The target is an XRE family transcriptional regulator from Bacillaceae.

Target sequence: MANYIESKLYNVVIGIKIRKLRTERKWTQEELAFRAGMDVTYISDLENGKRNPTNITMKAVAEALEIEYNEIYPTPEEIKEYN

Starting nanobody, numbered sequentially rather than by an antibody scheme: QVQLVESGGGLVQAGDSLTLSCAASGRTSSILPLGWFRQHPGKEREFVASIFVIGGSIYYADSVKGRFTISRDDVKNMVYLQMNSLKPEDTAVYYCAAVATVVRGGVKYLEIYWGQGTQVTVSS

Co-folded model of the target and the binder:
Amino acid sequence: MANYIESKLYNVVIGIKIRKLRTERKWTQEELAFRAGMDVTYISDLENGKRNPTNITMKAVAEALEIEYNEIYPTPEEIKEYN
Amino acid sequence: QVQLVESGGGLVQAGDSLTLSCAASGRTSSILPLGWFRQHPGKEREFVASIFVIGGSIYYADSVKGRFTISRDDVKNMVYLQMNSLKPEDTAVYYCAAVATVVRGGVKYLEIYWGQGTQVTVSS
């Protein structure tokens, strides 16, 4: 039960981080989705914390954003900041 | 690798229609979406429309919904942008784009490919 709640927060922080990285580039969700080869509704759900993404999904998003794979995942400090 | 060549740009008046074409060649079987972007003078490139090869999902920027139509011809490896009710604010260089899978060293990557662009100018 506690791990489920922590997983939900983790997915929300991932979504916030992706949205921040996308908006820094001045991209719409449609542009990120295009670059990641993904459905726009999937990107929207991901940014809103409504999905538990796979490692394959996160790799594609990182490549589209031109960042290292592990930079998408929040640190414990980042999780505390958004709590 | 994928090569993209746009055509169909030009000078038109507000209210006119114009069709852009994009011919895709090379490793076209690895393409996931095809799409159109545009770049207004002094601005960054922005998304216009996309069509996904698998499933055929189509997406538009809000600024062009109802006026622009994207379509694809699988046999000819062509993608089209039909632009109706053109406005001066549609003036831009239009780029065809594709995202495709590439395997390097046994690892799968995504690469984006751009055409050279075609100028569309809409006078009032």
């Amino acid at each position: 039960m506690a791990n489920y709640i922590e997983s939900k927060l983790y997915n929300v922080v991932i979504g916030i981080k992706i949205r921040k990285l996308r908006t820094e580039r001045k991209w719409t969700q449609e542009e990120l989705a295009f670059r990641a080869g993904m459905d726009v509704t999937y990107i929207s759900d991901l940014e809103n914390g409504k999905r538990n993404p796979t490692n394959i999904t996160m790799k594609a998003v990182a490549e589209a954003l031109e960042i290292e794979y592990n930079e998408i995942y929040p640190t414990p400090e980042e999780i505390k900041e958004y709590n | 690798q994928v090569q993209l060549v746009e055509s169909g740009g030009g000078l038109v008046q507000a209210g006119d229609s114009l069709t852009l074409s994009c011919a895709a060649s090379g490793r076209t079987s690895s393409i996931l979406p095809l799409g159109w972007f545009r770049q207004h003078p002094g601005k960054e490139r922005e998304f216009v429309a996309s069509i996904f090869v698998i499933g055929g999902s189509i997406y538009y920027a809000d600024s062009v919904k109802g006026r622009f139509t994207i379509s694809r011809d699988d046999v000819k490896n062509m993608v089209y942008l039909q632009m109706n009710s053109l406005k001066p604010e549609d003036t831009a260089v239009y780029y065809c784009a594709a995202v495709a899978t590439v395997v390097r060293g046994g690892v799968k990557y995504l690469e984006i490919y751009w055409g050279q662009g075609t100028q569309v100018t809409v006078s009032s």

All structures and effects on binding described here are computed, and none has been measured.

## Trial 1: CDR1 and CDR2

The binder is modified through Pro33→Asp + Phe52→Tyr + Gly55→Ser, and its predicted affinity falls sharply. In the starting design, Pro33 rests on target Phe34 and Gly37, Phe52 lies against target Gly37 and Met38, and Gly55 makes no lasting contact. The variant cannot be placed reliably on the target. A charge beside the target's aromatic ring may be costly, although no substitution is tested alone.

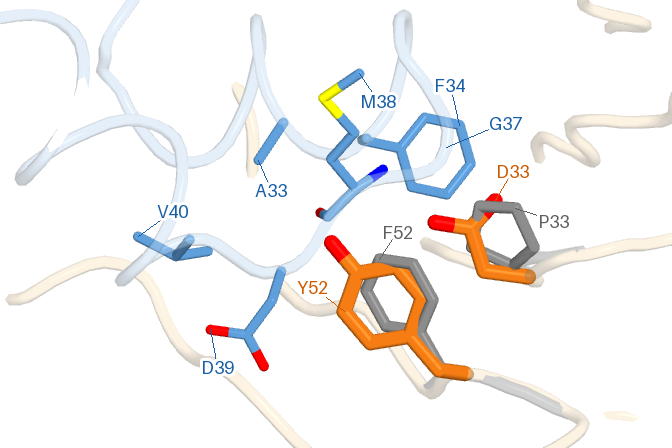
Phe52→Tyr and Pro33→Asp overlaid on the earlier pose near target Phe34, Gly37 and Met38, with old side chains gray, new ones orange and target residues blue. In every panel, a dashed line is a polar contact in that particular model; the discussion ignores those that don't recur across predictions.

## Trial 2: All three CDRs

The outcome of Pro33→Ser + Tyr59→Ile + Leu110→Ile is a large predicted loss of binding. The binder's Tyr59 hydrogen-bonds to target Asp39 and touches Val40, while its Leu110 covers target Ala36 and Ala60 and forms a backbone hydrogen bond to Glu63. No credible complex emerges. Isoleucine cannot replace the tyrosine hydroxyl, and serine offers target Phe34 less nonpolar surface than proline.

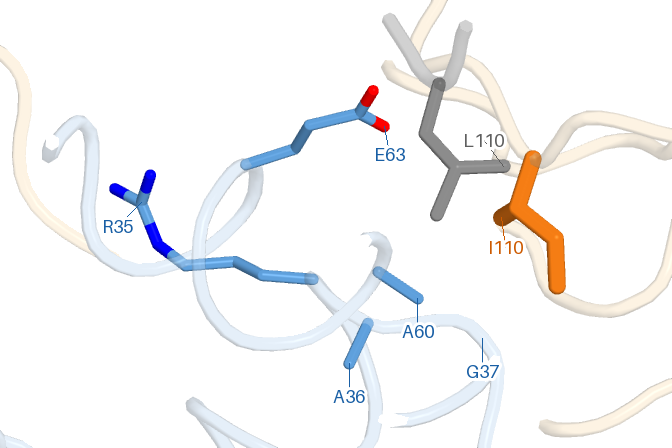
Leu110→Ile beside target Ala36, Ala60 and Glu63.

## Trial 3: CDR2 and CDR3

Incorporating Tyr59→Trp + Ala98→Pro + Leu110→Ile is expected to reduce affinity greatly. The variant's position on the target is uncertain. Tryptophan lacks the hydroxyl suited to target Asp39, and proline could distort the base of CDR3, where Ala98 only grazes target Phe34.

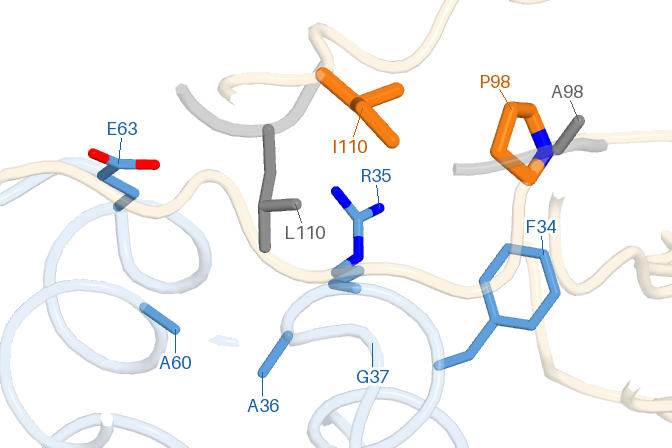
Leu110→Ile and Ala98→Pro overlaid on the earlier pose near target Phe34, Ala36 and Ala60.

## Trial 4: Positions 50, 108 and 110

After Ser50→Thr + Lys108→Asn + Leu110→Ile, the binder is predicted to bind far more loosely, with no dependable pose. Its Ser50 lies against target Phe34, and Lys108 bonds to target Lys59 through backbone, which asparagine could in principle preserve. Ile110 is common to three losses, suggesting that branching near the backbone fits poorly over the target's alanines, but it is never isolated.

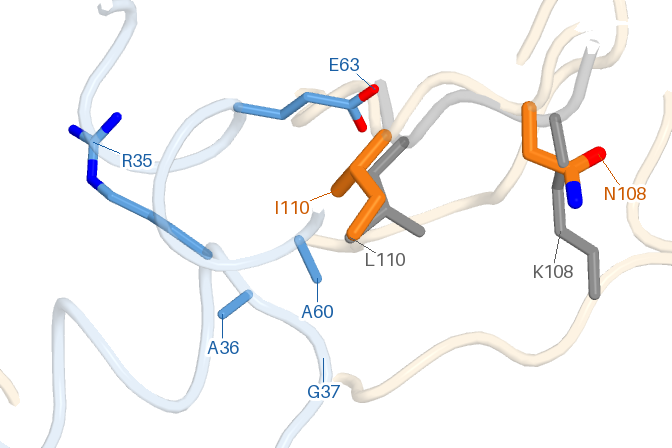
Leu110→Ile and Lys108→Asn, with target Ala36, Ala60 and Glu63.

## Trial 5: Positions 52, 109 and 112

Phe52→Tyr + Tyr109→Phe + Ile112→Thr is predicted to benefit binding relative to the starting design, and the variant becomes the current lead. Tyr52 packs against target Met38 and Asp39 and hydrogen-bonds to the backbone of target Ala33, Phe34 and Met38. The binder's Ser57 also gains a hydrogen bond to Asp39. Phe109 stays peripheral, and Thr112 gives up isoleucine's contact with target Arg35. The added hydroxyl at 52 is a plausible source of the gain, which suggests that it was not the problem in trial 1.

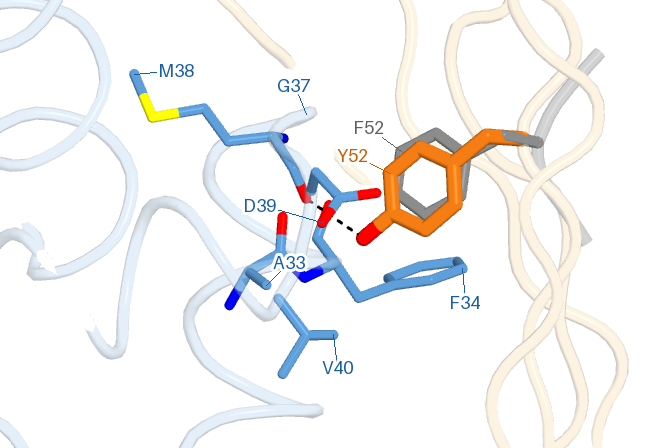
Phe52→Tyr beside target Ala33, Phe34, Met38 and Asp39.

## Trial 6: CDR1 and the middle of CDR3

With Pro33→Asp + Val103→Ile + Arg104→Ser, the binder's modelled affinity drops steeply. No reliable complex is obtained. Neither Val103 nor Arg104 touches the target consistently, so suspicion falls again on aspartate, which would be costly to strip of water beside target Phe34.

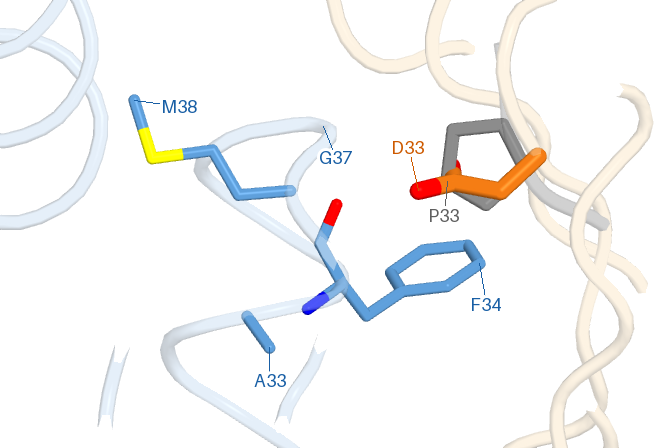
Pro33→Asp beside target Phe34 and Gly37.

## Trial 7: Positions 33, 52 and 55

The outcome of Pro33→Thr + Tyr52→Val + Gly55→Arg is a predicted gain in binding, making this the current lead. The binder shifts on the target. Thr33 keeps the contact with target Phe34, Val52 trades the tyrosine's hydrogen bonds for packing on target Gly37, and Arg55 reaches that glycine's backbone.

The binder's Phe47 and Leu110 gain backbone hydrogen bonds to target Glu30 and Arg35, respectively, while its Ser57 and Tyr59 lose their bonds to target Asp39. The gain may belong to the whole rearrangement.

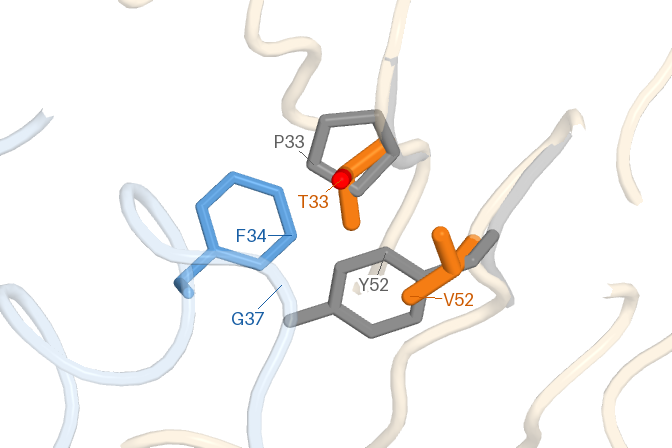
Tyr52→Val and Pro33→Thr near target Phe34 and Gly37, with the old binder overlaid on the new pose.

## Trial 8: Positions 33, 52 and 112

Incorporating Thr33→Asp + Val52→Tyr + Thr112→Ile is predicted to weaken binding severely. The variant finds no convincing placement. In the current lead, Thr112 hydrogen-bonds to target Arg35, which an isoleucine side chain cannot do. However, Tyr52 and Ile112 have each served in earlier leads, so Asp33 is the likelier cause.

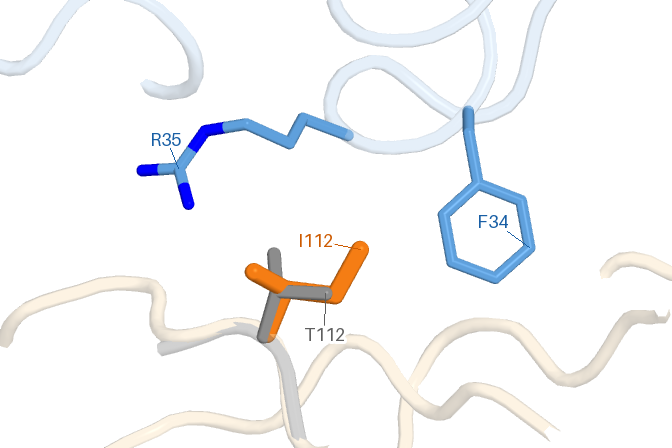
Thr112→Ile overlaid on the earlier pose near target Phe34 and Arg35.

## Trial 9: CDR1 and late CDR3

After Thr33→Val + Phe109→Leu + Leu110→Phe, the binder likely binds much more loosely, and its pose is unresolved. The current lead's Leu110 makes backbone hydrogen bonds to target Arg35 and Glu66, whereas its Phe109 only brushes Glu66. A ring at 110 might displace that backbone, and valine at 33 keeps threonine's shape but loses its hydroxyl.

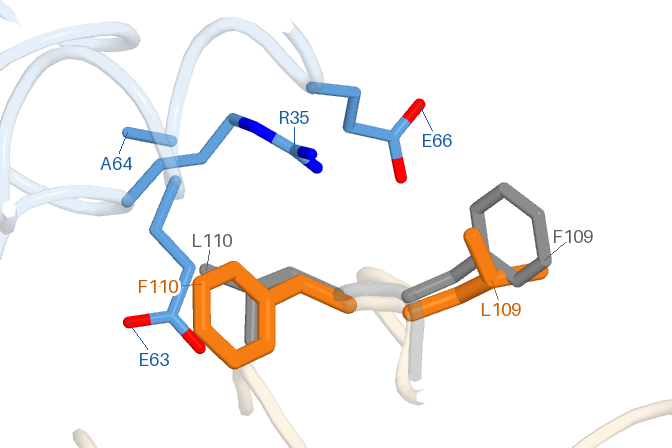
Leu110→Phe and Phe109→Leu overlaid on the earlier pose near target Arg35, Glu63 and Glu66.

## Trial 10: Positions 33, 35 and 59

Thr33→Tyr + Gly35→Ser + Tyr59→Trp is predicted to be highly detrimental relative to the current lead. The binder's Thr33 touches target Phe34, its Gly35 sits just beside that ring, and its Tyr59 rests on target Met38 and Asp39. All three grow, so crowding could explain why no trustworthy complex forms.

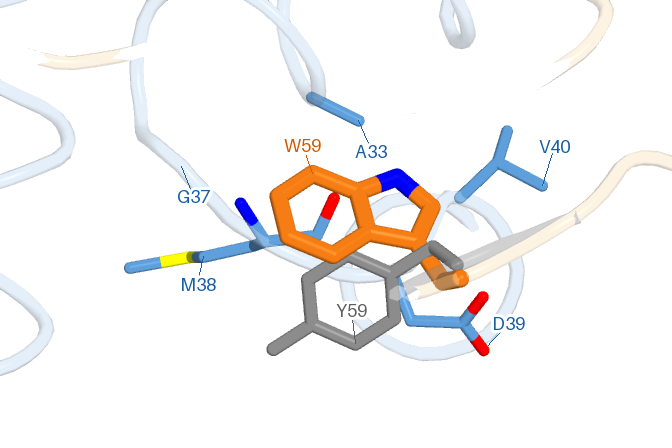
Tyr59→Trp overlaid on the earlier pose near target Met38, Asp39 and Val40.

## Trial 11: Within CDR3

When the binder is modified through Ala98→Leu + Val99→Ile + Phe109→Thr, its predicted affinity falls. Ile99 meets target Phe34 and Arg35 as valine does, while Leu98 and Thr109 remain marginal. The pose shifts, bringing the binder's Leu32 and Thr33 onto target Gly37 and letting Thr33 bond to the Phe34 backbone. In exchange, Val52 and Arg55 leave target Gly37, and Phe47 loses its bond to target Glu30. Those losses may outweigh the gains.

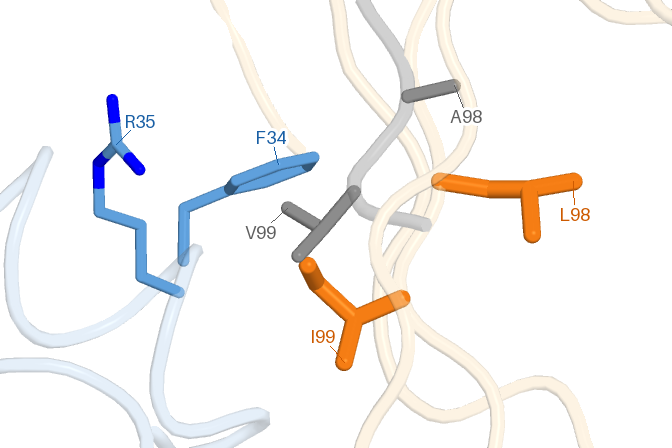
Val99→Ile and Ala98→Leu beside target Phe34 and Arg35.

## Trial 12: Positions 52, 104 and 112

The outcome of Val52→Tyr + Arg104→Val + Thr112→Leu is a computed gain in binding, and this variant becomes the current lead. Tyr52 packs against target Met38 and Asp39, where valine reached only Gly37. Val104 has no persistent contact, and Leu112 forfeits the hydrogen bond to target Arg35.

The pose shifts much as in trial 11: the binder's Leu32 and Thr33 settle on target Gly37, Thr33 bonds to the target's Phe34 backbone, and Arg55 and Phe47 lose their hydrogen bonds. Here, though, an aromatic ring at 52 covers the target's loop, which may account for the different result.

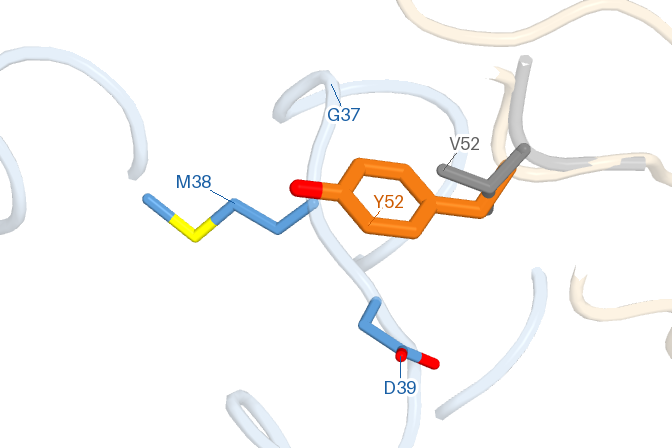
Val52→Tyr near target Gly37, Met38 and Asp39, with the old binder overlaid on the new pose.

## Trial 13: Positions 33, 57 and 110

Incorporating Thr33→His + Ser57→His + Leu110→Tyr is expected to lower affinity markedly. His33 still packs on target Phe34 and Gly37, but bonds to the backbone of target Ala33 and Met38 instead of Phe34. His57 retains serine's bond to target Asp39. Tyr110 covers target Ala36 and Ala60 but loses the backbone bond to Glu63 that leucine makes in the current lead. These contacts do not readily explain so large a loss.

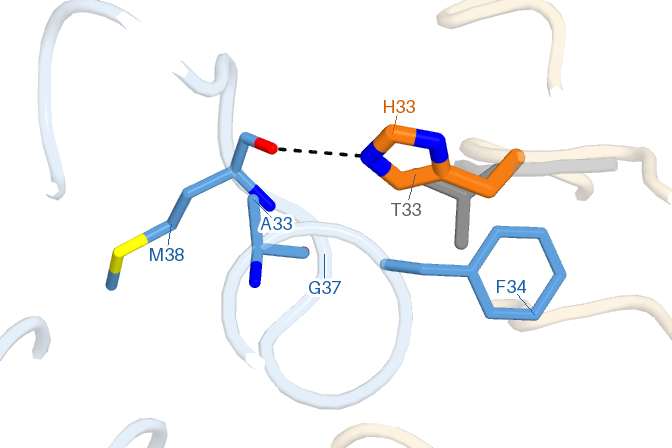
Thr33→His beside target Ala33, Phe34, Gly37 and Met38.

## Trial 14: Positions 33, 50 and 112

After Thr33→Trp + Ser50→Met + Leu112→Trp, the binder likely binds far more weakly and cannot be positioned with confidence. Its Thr33 and Ser50 both press on target Phe34, and Leu112 lies at that ring's edge. Three bulkier side chains probably leave the ring too little room.

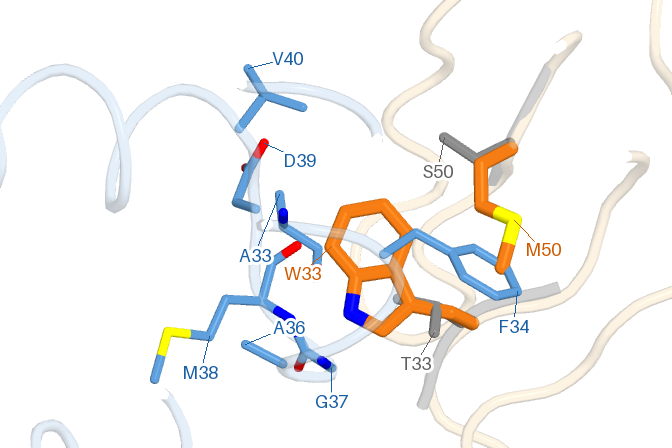
Thr33→Trp and Ser50→Met overlaid on the earlier pose near target Phe34 and Gly37.

## Trial 15: Positions 33, 57 and 104

Thr33→Ala + Ser57→Arg + Val104→Arg is likely very detrimental to binding relative to the current lead. No clear binding mode remains. Alanine lacks both the hydroxyl and the methyl branch that threonine can offer target Phe34 and Gly37. Arginine at 57 replaces a hydrogen-bond partner of target Asp39, while Arg104 restores a residue tolerated earlier.

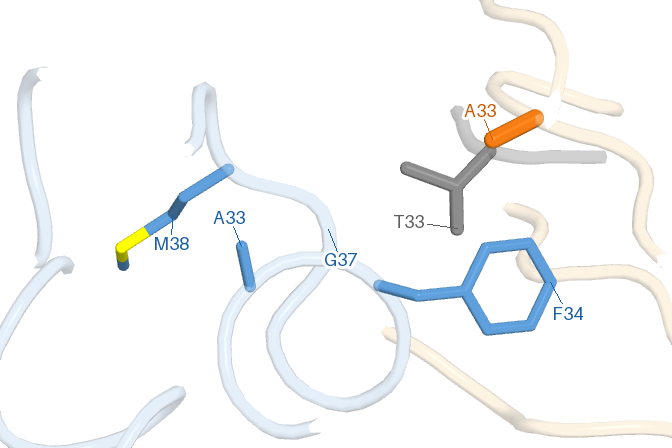
Thr33→Ala beside target Phe34 and Gly37.

## Trial 16: CDR2 and the base of CDR3

The binder is modified through Ser57→Arg + Ala97→Pro + Ala98→Ile, and its predicted affinity holds roughly steady, so the current lead is retained. Arg57 turns the hydrogen bond to target Asp39 into a salt bridge, with no evident net benefit. Pro97 rests on target Phe34 as alanine does, and Ile98 hardly reaches it. That Arg57 is tolerated here points toward Ala33 as the liability in trial 15.

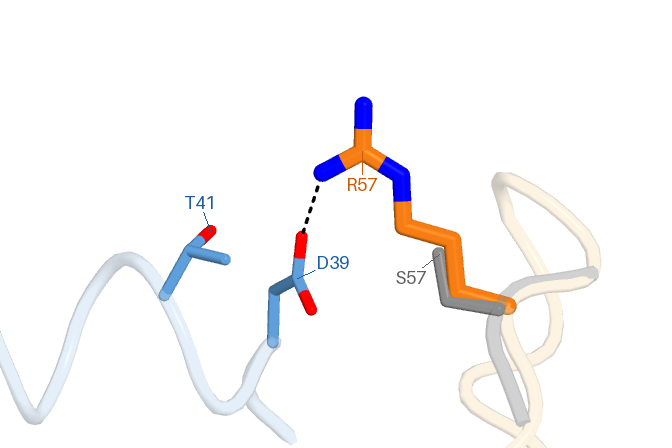
Ser57→Arg beside target Asp39 and Thr41.

## Trial 17: Positions 35, 55 and 97

The outcome of Gly35→Asn + Arg55→Leu + Ala97→Ser is a large predicted loss of binding, with no reliable pose. The binder's Gly35 borders target Phe34 and its Ala97 packs against it, so both substitutions put polar groups near the ring, which may be unfavorable. Leu55 also removes a positive charge that only skirts target Asp39.

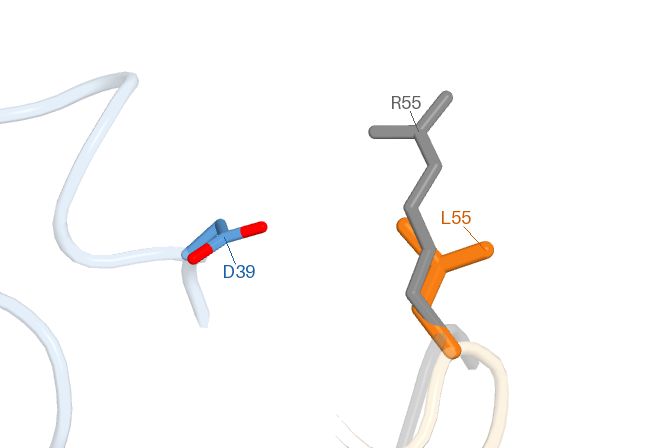
Arg55→Leu overlaid on the earlier pose near target Asp39.

## What the target asks of a binder

The best design is that of trial 12, which carries Pro33→Thr + Phe52→Tyr + Gly55→Arg + Arg104→Val + Tyr109→Phe + Ile112→Leu. It is predicted to bind far better than the starting design, although its modelled interface is only moderately certain.

Final sequence: QVQLVESGGGLVQAGDSLTLSCAASGRTSSILTLGWFRQHPGKEREFVASIYVIRGSIYYADSVKGRFTISRDDVKNMVYLQMNSLKPEDTAVYYCAAVATVVVGGVKFLELYWGQGTQVTVSS

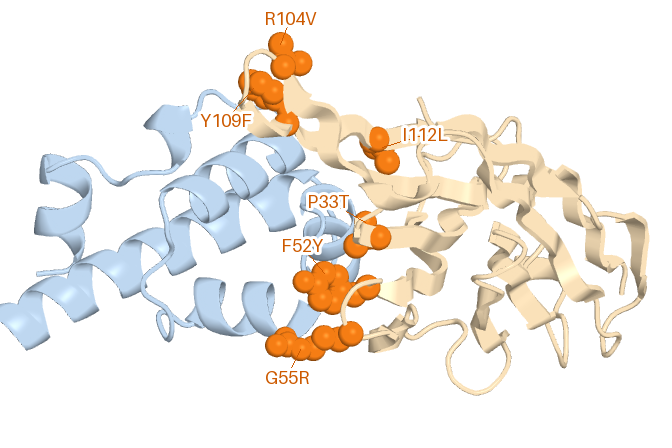
The final complex, with the target pale blue, the binder pale orange and side chains that differ from the start shown as orange spheres.

Because every trial combines substitutions, preferences at single positions remain inferences. The predictions favor a close, largely nonpolar enclosure for target Phe34, built from the binder's Thr33, Phe37, Ser50, Ala97 and Val99. Framework Phe37 and Phe47 extend this surface along target Glu31 and Glu30. Threonine suits position 33, apparently because it combines compact packing with a hydrogen bond to the target's backbone.

Over the target's Gly37–Asp39 loop, the favored arrangement is Tyr52 for packing, with Ser57 and Tyr59 donating hydrogen bonds to Asp39. Valine at 52 is viable in a shifted pose, and arginine at 57 is tolerated without clear gain. In CDR3, the predictions favor Leu110 over target Ala36 and Ala60, with backbone hydrogen bonds from binder positions 108 and 110 to target Lys59 and Glu63.

They argue against aspartate or bulky rings at binder position 33, enlarging Gly35 or Ser50, and replacing Tyr59 or Leu110, since every variant with such a change is predicted to bind much more weakly.